# Mutating a helical minibinder against a Shewanella KfrA protein

The target was a KfrA N-terminal DNA-binding domain-containing protein from an unclassified Shewanella: MSPLEQVINQACLLHQAGKTPSLALLKAKIKMPMPVLVKGLQAFKQLASDEITSRAQIPSAPQINPIEAAPTQSLELQIAELQQQQLAMTTMIEQLTQRITELEQRA

The starting binder was an 80-residue miniprotein: SNEMYRDIEVLLRMAEIQEEVIEVLYNYVVESSEARGGEAPEEDLRVMRELMREMERGNRRRARELIEELRRLFRRRYGQ

Backbone model:
């Protein structure tokens, strides 16, 4: 399953759960580069209702049974993952800010 | 433990702020690179720098205020 399809399917799952898919929600659920998340969200918006329902069923079957109810994944692991994510996003913010500064200097 | 749950909550709230910042800054990069006669957004850059300072300090309330101000400035500059 391609990274793009994974994002589209995750958006379908969020939609069927009654949530509006957004970059924030997708980023929280899937570790993908921002361009892939944006493109997948755009593709999701072009899907017909029947396809959304179909795609939401495929990944959710394993979800019925995580005894693993995985929200109980080690809290230490969850904290470490969030800290790593925070660092990566900080780097992105610095790069975007630098890019904007460079564009301004050309004016 | 209660400490770990609080740490997770803090990290999740900061992640929300960072995602909003990335989205706003990404939009600025796109519009600035496409605008040929675009003026230098000095006020917008000033707000961006203060936003970075307040995020480093962990002041999430102030950071949200600055994000909202950036959205208003962006809309005024590129959306109207």
């Amino acid at each position: 399953m391609s990274p793009l399809e994974q994002v589209i399917n995750q958006a379908c799952l969020l939609h069927q759960a009654g949530k509006t898919p957004s970059l924030a929600l997708l980023k929280a659920k899937i570790k993908m580069p921002m361009p892939v998340l944006v493109k997948g969200l755009q593709a999701f918006k072009q899907l017909a209702s029947d396809e959304i329902t179909s795609r939401a069923q495929i990944p959710s079957a394993p979800q019925i049974n995580p005894i693993e109810a995985a929200p109980t994944q080690s809290l230490e692991l969850q904290i470490a993952e969030l800290q790593q994510q925070q660092l990566a996003m900080t780097t992105m913010i610095e790069q975007l800010t630098q890019r904007i500064t460079e564009l301004e200097q050309r004016a | 433990s209660n400490e770990m749950y609080r740490d997770i909550e803090v990290l999740l709230r900061m992640a929300e702020i960072q995602e909003e910042v990335i989205e706003v800054l990404y939009n600025y990069v796109v519009e600035s690179s496409e605008a040929r006669g675009g003026e230098a957004p000095e006020e917008d850059l000033r707000v961006m720098r203060e936003l970075m300072r307040e995020m480093e300090r962990g002041n999430r309330r102030r950071a949200r205020e600055l994000i909202e101000e950036l959205r208003r400035l962006f809309r005024r500059r590129y959306g109207q």

The site ran along a long target helix, from Leu75 to Glu104. The binder's first helix lay against a stripe of mostly hydrophobic side chains, including Ile79, Leu82, Met89, Ile93 and Ile100, with support from a loop and its second helix. All structures and binding effects described here were computed, not measured.

The parent in each comparison was the best design up to that point, initially the starting binder.

## Y5G

The Y5G variant was predicted to bind worse than the parent. Binder Tyr5 had packed against target Leu75, and the variant could not be placed reliably. Glycine probably both removed that packing and loosened the helix.

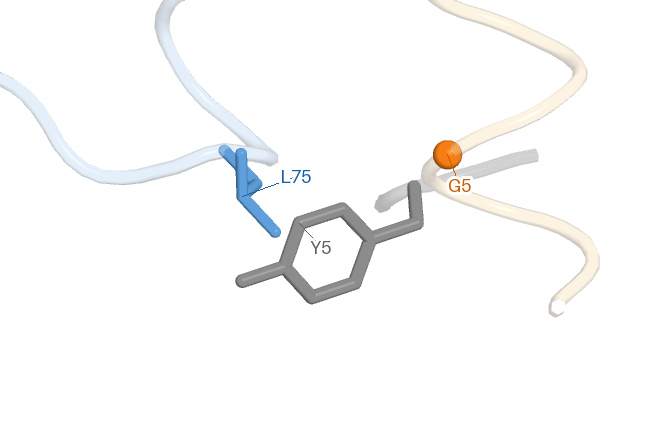
Y5G beside target Leu75, with old side chains gray, new ones orange and target residues blue. Only one of the repeated predictions is pictured each time, with dashes for its possible hydrogen bonds; the text follows the consensus of the predictions, so the two can differ.

## L12T

When L12T was introduced, predicted binding declined. Binder Leu12 had rested on target Leu82. No dependable pose emerged, but threonine, being shorter, polar and less comfortable in helices, was probably a poor substitute.

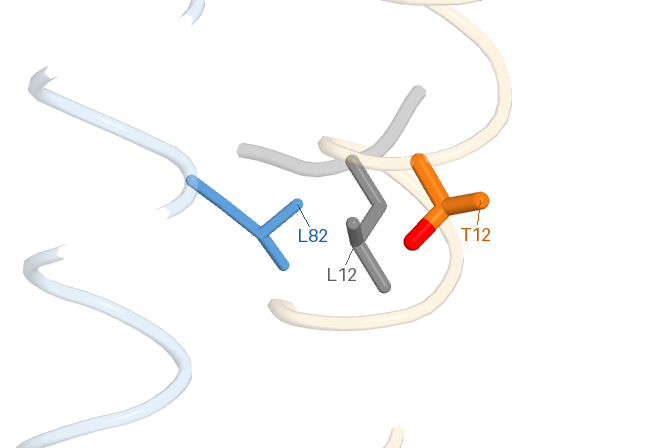
L12T beside target Leu82.

## I8L, M14L and Y28L

Incorporating I8L, M14L and Y28L left predicted affinity about the same, and the parent was kept. Binder Ile8 had touched target Leu75, Gln78 and Ile79, whereas Leu8 kept only Ile79. Leu14 packed on target Gln86, which Met14 had only grazed, and Leu28 took over Tyr28's contact with target Ile100.

Elsewhere, binder Glu19 and Ile22 reached target Met34, and binder Tyr26 reached target Leu23. Binder Asp7 lost Ile79, and binder Gln18 lost Gln86. Gains and losses may have cancelled.

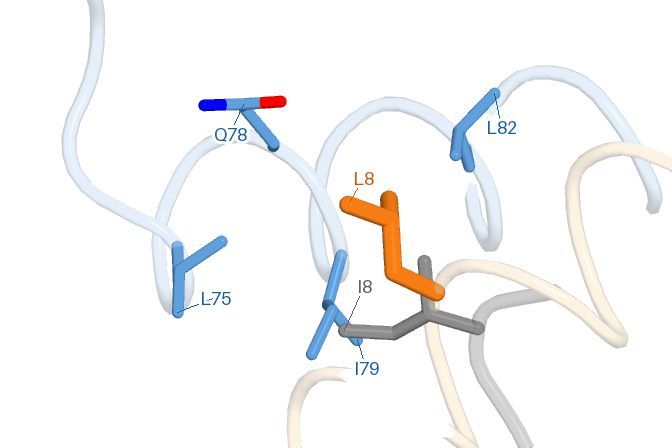
I8L near target Leu75, Gln78, Ile79 and Leu82, with the old binder laid onto the new pose.

## Q18Y

With Q18Y, the modelled complex was less stable. Binder Gln18 had hydrogen-bonded to target Thr90 and the Gln86 backbone while packing on Gln86, Met89 and Ile93. The variant's placement was uncertain, and a rigid ring probably could not reproduce that arrangement.

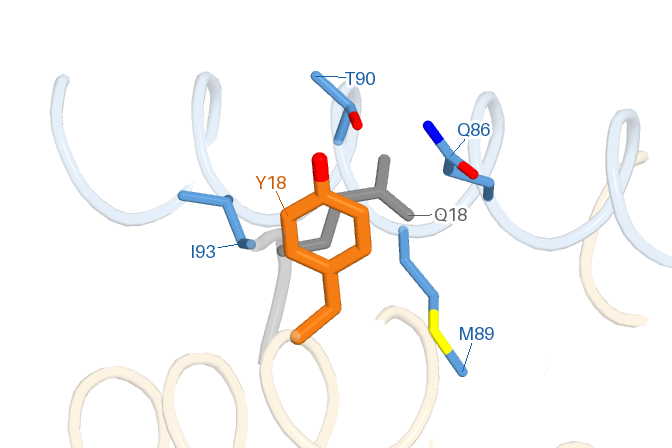
Q18Y among target Gln86, Met89, Thr90 and Ile93.

## L11F

The L11F variant was predicted to bind far worse than the parent, and had no trustworthy pose. Binder Leu11 had nestled among target Ile79, Leu82 and Gln83. Phenylalanine is hydrophobic too, so size or shape was the likely problem.

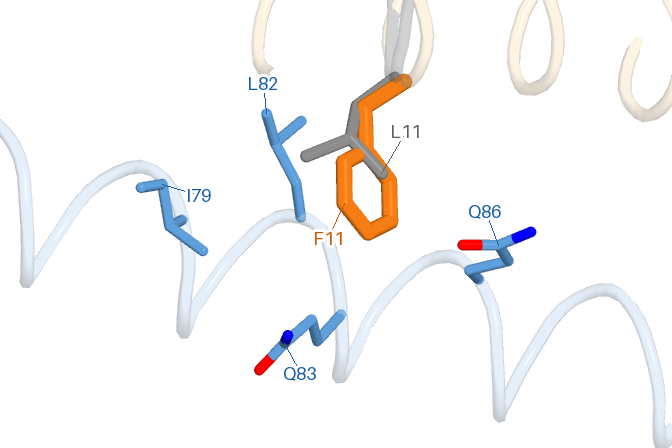
L11F among target Ile79, Leu82, Gln83 and Gln86.

## Y28M

On introducing Y28M, predicted binding fell and the pose became uncertain. Binder Tyr28 had packed on target Ile100. Leucine had managed this alongside other mutations, so a ring seemed dispensable, and methionine may simply have been too flexible.

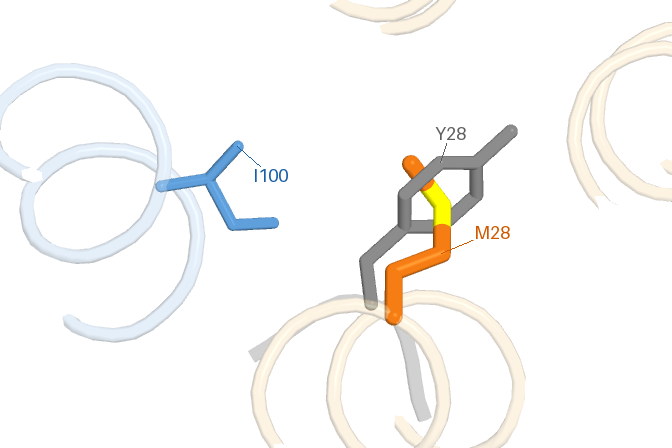
Y28M near target Ile100, with the variant laid onto the parent's pose.

## L12V, A40L and M52W

Combining L12V, A40L and M52W reduced predicted affinity. Binder Leu12, Ala40 and Met52 had contacted target Leu82, Glu104 and Ile93, respectively. Valine echoed the short, branched threonine tried earlier, but with three mutations and no reliable pose, the cause stayed open.

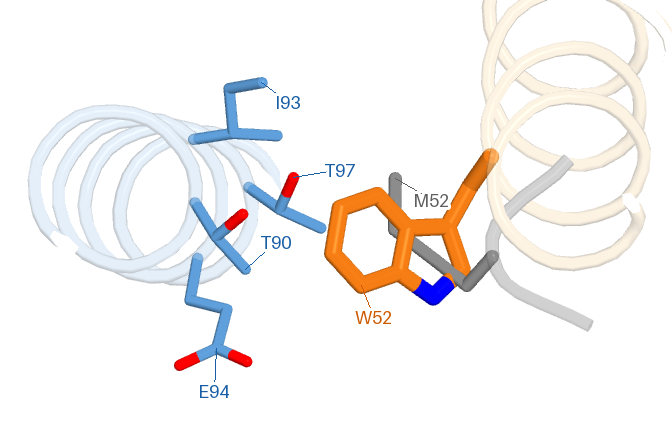
M52W near target Thr90, Ile93, Glu94 and Thr97.

## D44A

With D44A, the complex was computed to be less stable, and its arrangement was unresolved. Asp44, in the binder's second helix, had made no consistent target contact, so the interface offered no explanation.

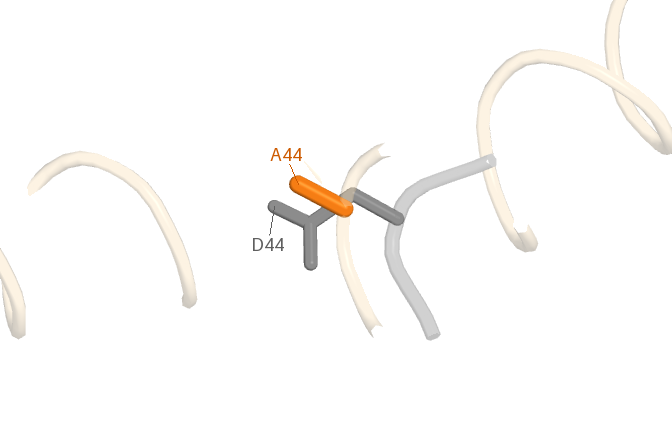
D44A, with no target residue close enough to draw.

## E19Y, L25E and V29L

The variant carrying E19Y, L25E and V29L was predicted to bind far worse. Binder Glu19 had only brushed the target, while binder Leu25 had packed on target Ile93, Leu96 and Ile100, and binder Val29 on Arg99 and Ile100. No credible pose remained. Burying a charge at position 25 was the natural suspect, though it was not tested alone.

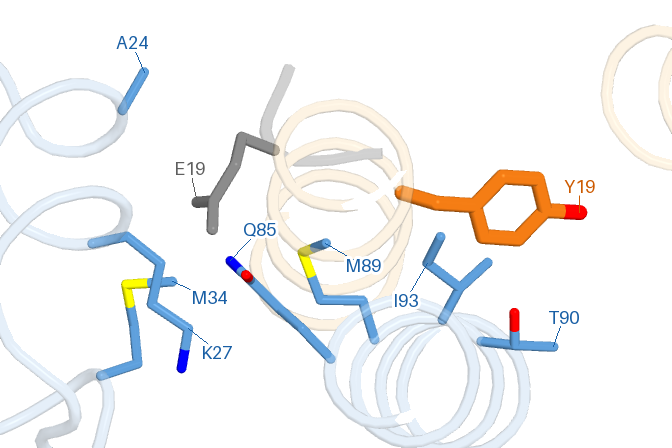
E19Y near target Lys27, Met34 and Met89, with the variant laid onto the parent's pose.

## I8M, Q18F and E19A

When I8M, Q18F and E19A went in together, predicted binding weakened and no pose was convincing. Phenylalanine could not supply binder Gln18's hydrogen bonds, but altered packing near target Leu75 and Ile79, or the shortened binder residue 19, could also have mattered.

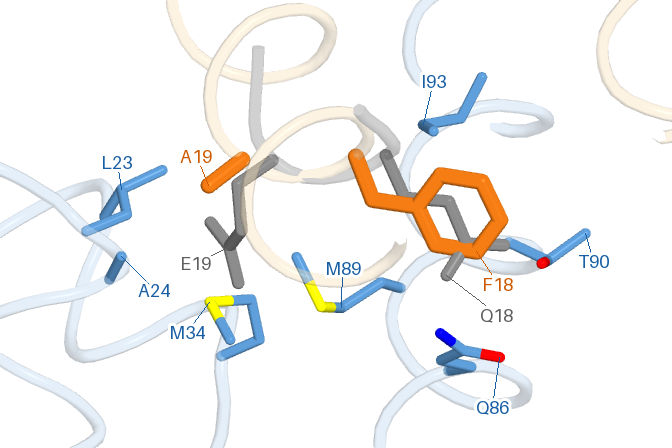
Q18F and E19A near target Met34, Gln86, Met89, Thr90 and Ile93.

## Q18E

Incorporating Q18E lowered predicted affinity and left the pose in doubt. Glutamate has nearly glutamine's shape, but is charged and cannot donate a hydrogen bond to the target Gln86 backbone. This suggested that binder position 18 needed the amide itself.

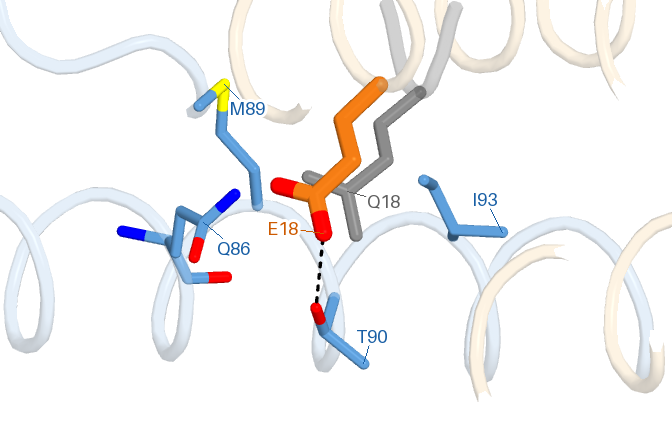
Q18E among target Gln86, Met89, Thr90 and Ile93.

## I8R

With I8R, the modelled complex was more stable, and this design became the parent. Binder Arg8 gave up isoleucine's packing on target Ile79 but kept Leu75 and hydrogen-bonded to Gln78. A long aliphatic stem with a polar tip seemed to suit these mixed neighbours.

Further along, binder Glu19 and Ile22 gained target Met34 and binder Glu23 formed a salt bridge with target Lys27, while binder Asp7 lost Ile79. The Met34 contacts had appeared before without a net gain, so they were probably not the whole explanation.

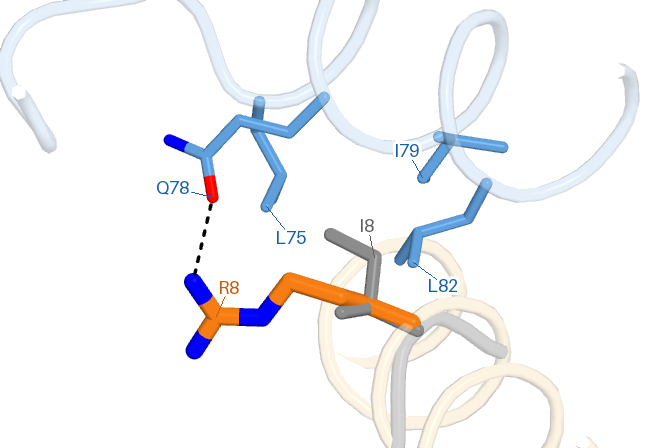
I8R near target Leu75, Gln78, Ile79 and Leu82, with the old binder laid onto the new pose.

## Q18I, L25G and G38M

The variant with Q18I, L25G and G38M was predicted to bind far worse than the new parent, and could not be positioned with confidence. It removed binder Gln18's hydrogen bond to target Thr90 and binder Leu25's hydrophobic side chain, and enlarged a loop residue grazing target Ala107. Their separate costs were unknown.

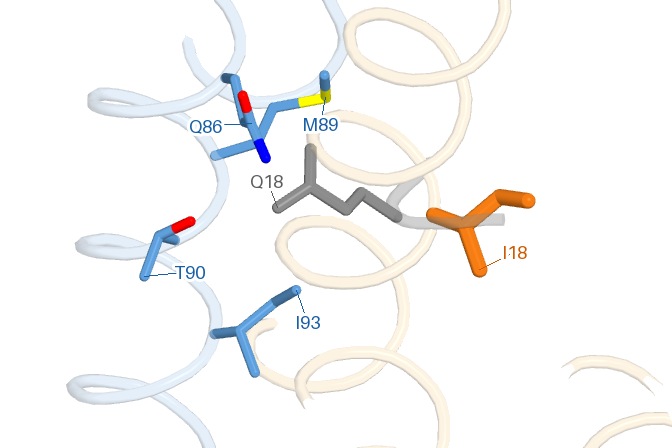
Q18I near target Gln86, Met89, Thr90 and Ile93, with the variant laid onto the parent's pose.

## G38M

When G38M was introduced alone, predicted binding declined. Binder Met38 only skimmed target Leu103 and Ala107, while the pose shifted and the contacts with target Met34 and Lys27 disappeared. A long side chain in this loop apparently disturbed the fit at a distance.

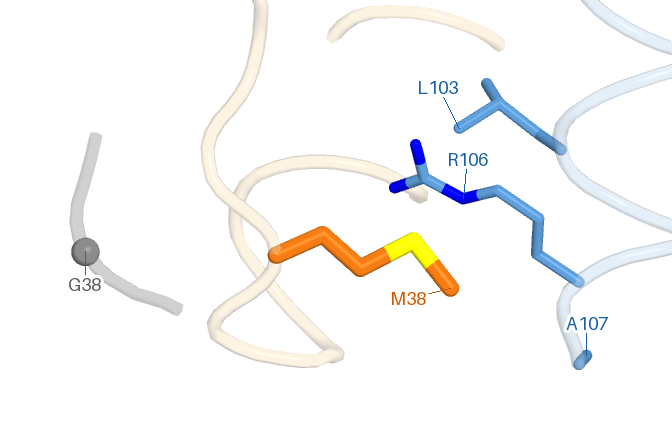
G38M near target Leu103, Arg106 and Ala107, with the old binder laid onto the new pose.

## Y26F

Incorporating Y26F barely altered predicted affinity, so the parent stayed. Binder Phe26 retained tyrosine's packing on target Leu23, Val38 and Leu41 and added Gln42, although binder Glu23 lost its salt bridge to target Lys27. The hydroxyl appeared dispensable.

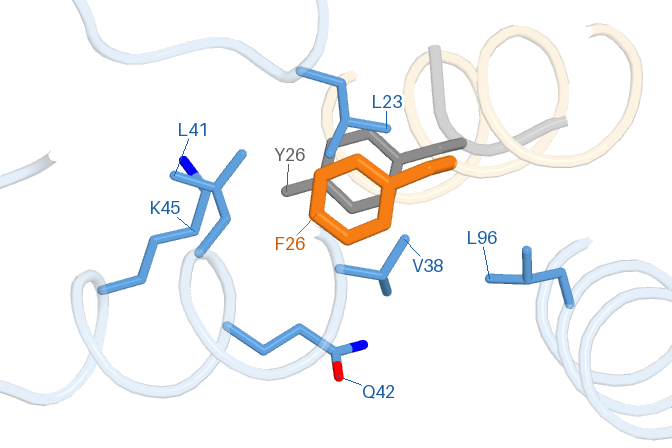
Y26F among target Leu23, Val38, Leu41 and Gln42.

## A15K, V30T and P41R

With A15K, V30T and P41R, the modelled complex was about as stable as before, and none was kept. Binder Lys15 hydrogen-bonded to target Gln85 and packed on Met89, which alanine had scarcely reached. Thr30, like valine, just grazed target Lys45, and Arg41 lost proline's contact with target Glu104. Binder Leu25 and Ser32 also lost target Ile93 and Leu103, respectively, perhaps offsetting any gain.

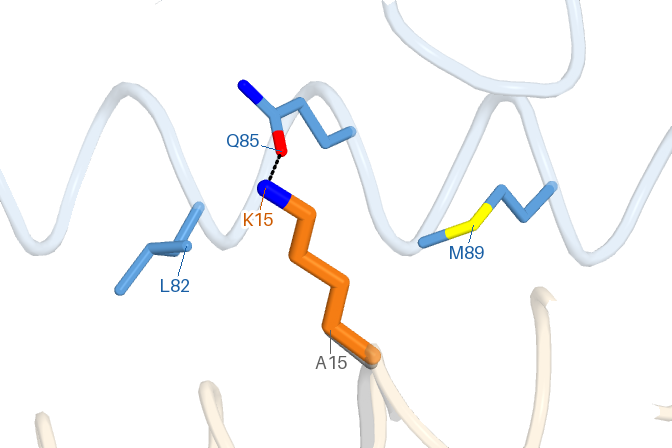
A15K near target Leu82, Gln85 and Met89.

## I22L, E23Y and M48H

The I22L, E23Y and M48H variant was predicted to bind far worse, with no reliable pose. Binder Ile22 had sat between target Met34 and Pro35 and the long helix's Met89, Met92, Ile93 and Leu96. Binder Glu23 had paired with target Lys27, and binder Met48 had covered target Ile100. Y26F had shed that salt bridge without evident cost, so disturbed packing seemed the likelier cause.

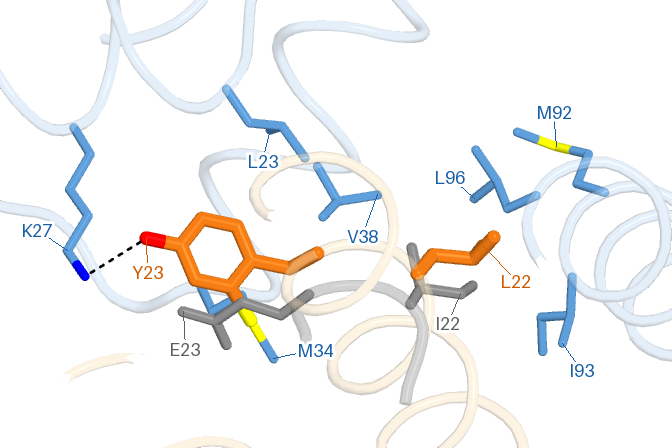
I22L and E23Y near target Lys27, Met34, Met92, Ile93 and Leu96.

## S33E, A35E and G38P

When S33E, A35E and G38P were introduced, predicted binding improved, and all were carried forward. Binder Glu33 kept serine's contact with target Leu103 and added a salt bridge to Arg99. Glu35 made no lasting contact, while Pro38 packed on target Ala107 and may have stiffened the loop. No single mutation could be credited.

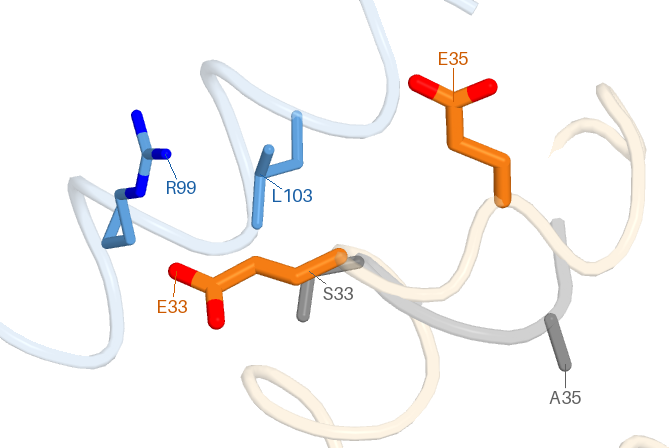
S33E and A35E near target Arg99 and Leu103.

## M52E

Incorporating M52E raised predicted affinity, and it was kept. Binder Glu52 packed on target Ile93 as methionine had, and binder Met55 now joined it. That extra packing may have helped, but the contacts did not explain a preference for glutamate.

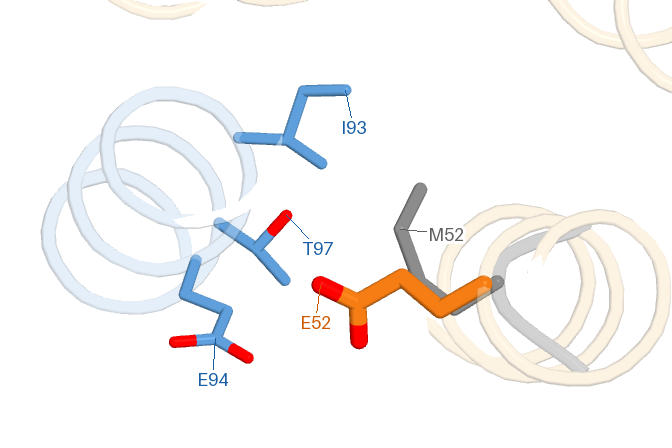
M52E near target Ile93, Glu94 and Thr97.

## What the target wants

The best design carried I8R, S33E, A35E, G38P and M52E, and was predicted to bind far better than the starting binder, with a confidently modelled interface: SNEMYRDREVLLRMAEIQEEVIEVLYNYVVESEEERGPEAPEEDLRVMRELEREMERGNRRRARELIEELRRLFRRRYGQ

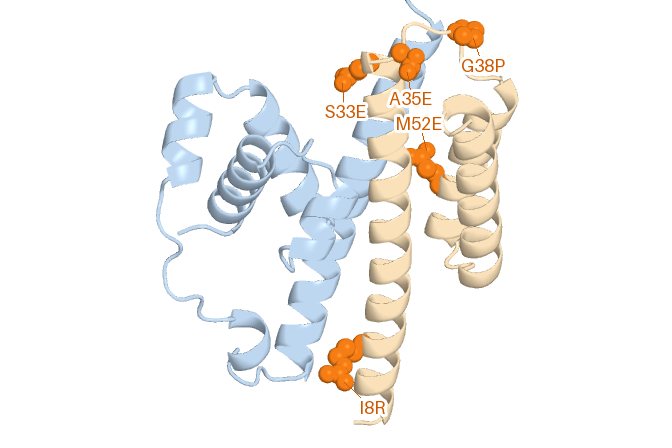
The final complex, with the target pale blue, the binder pale orange and mutated side chains as orange spheres.

The predictions favored a hydrophobic face on the binder's first helix: Tyr5 on target Leu75, leucines at 11 and 12 around target Leu82, and Ile22, Leu25 and Tyr28 along target Met89 to Ile100. Either tyrosine or phenylalanine at binder position 26 served against target Leu23, Val38 and Leu41.

They also favored well-placed polar groups, namely binder Gln18 at target Gln86 and Thr90, and binder Arg8 at target Gln78. Glutamate was preferred to methionine at binder position 52, while Glu33, facing target Arg99, and Pro38 had support only alongside Glu35.

On the binder, they argued against glycine at 5, a ring at 11, short branched residues at 12, replacing Gln18, methionine at 28 or 38, and alanine at 44. Charge or glycine at 25 also looked risky, though each was tried only in combination.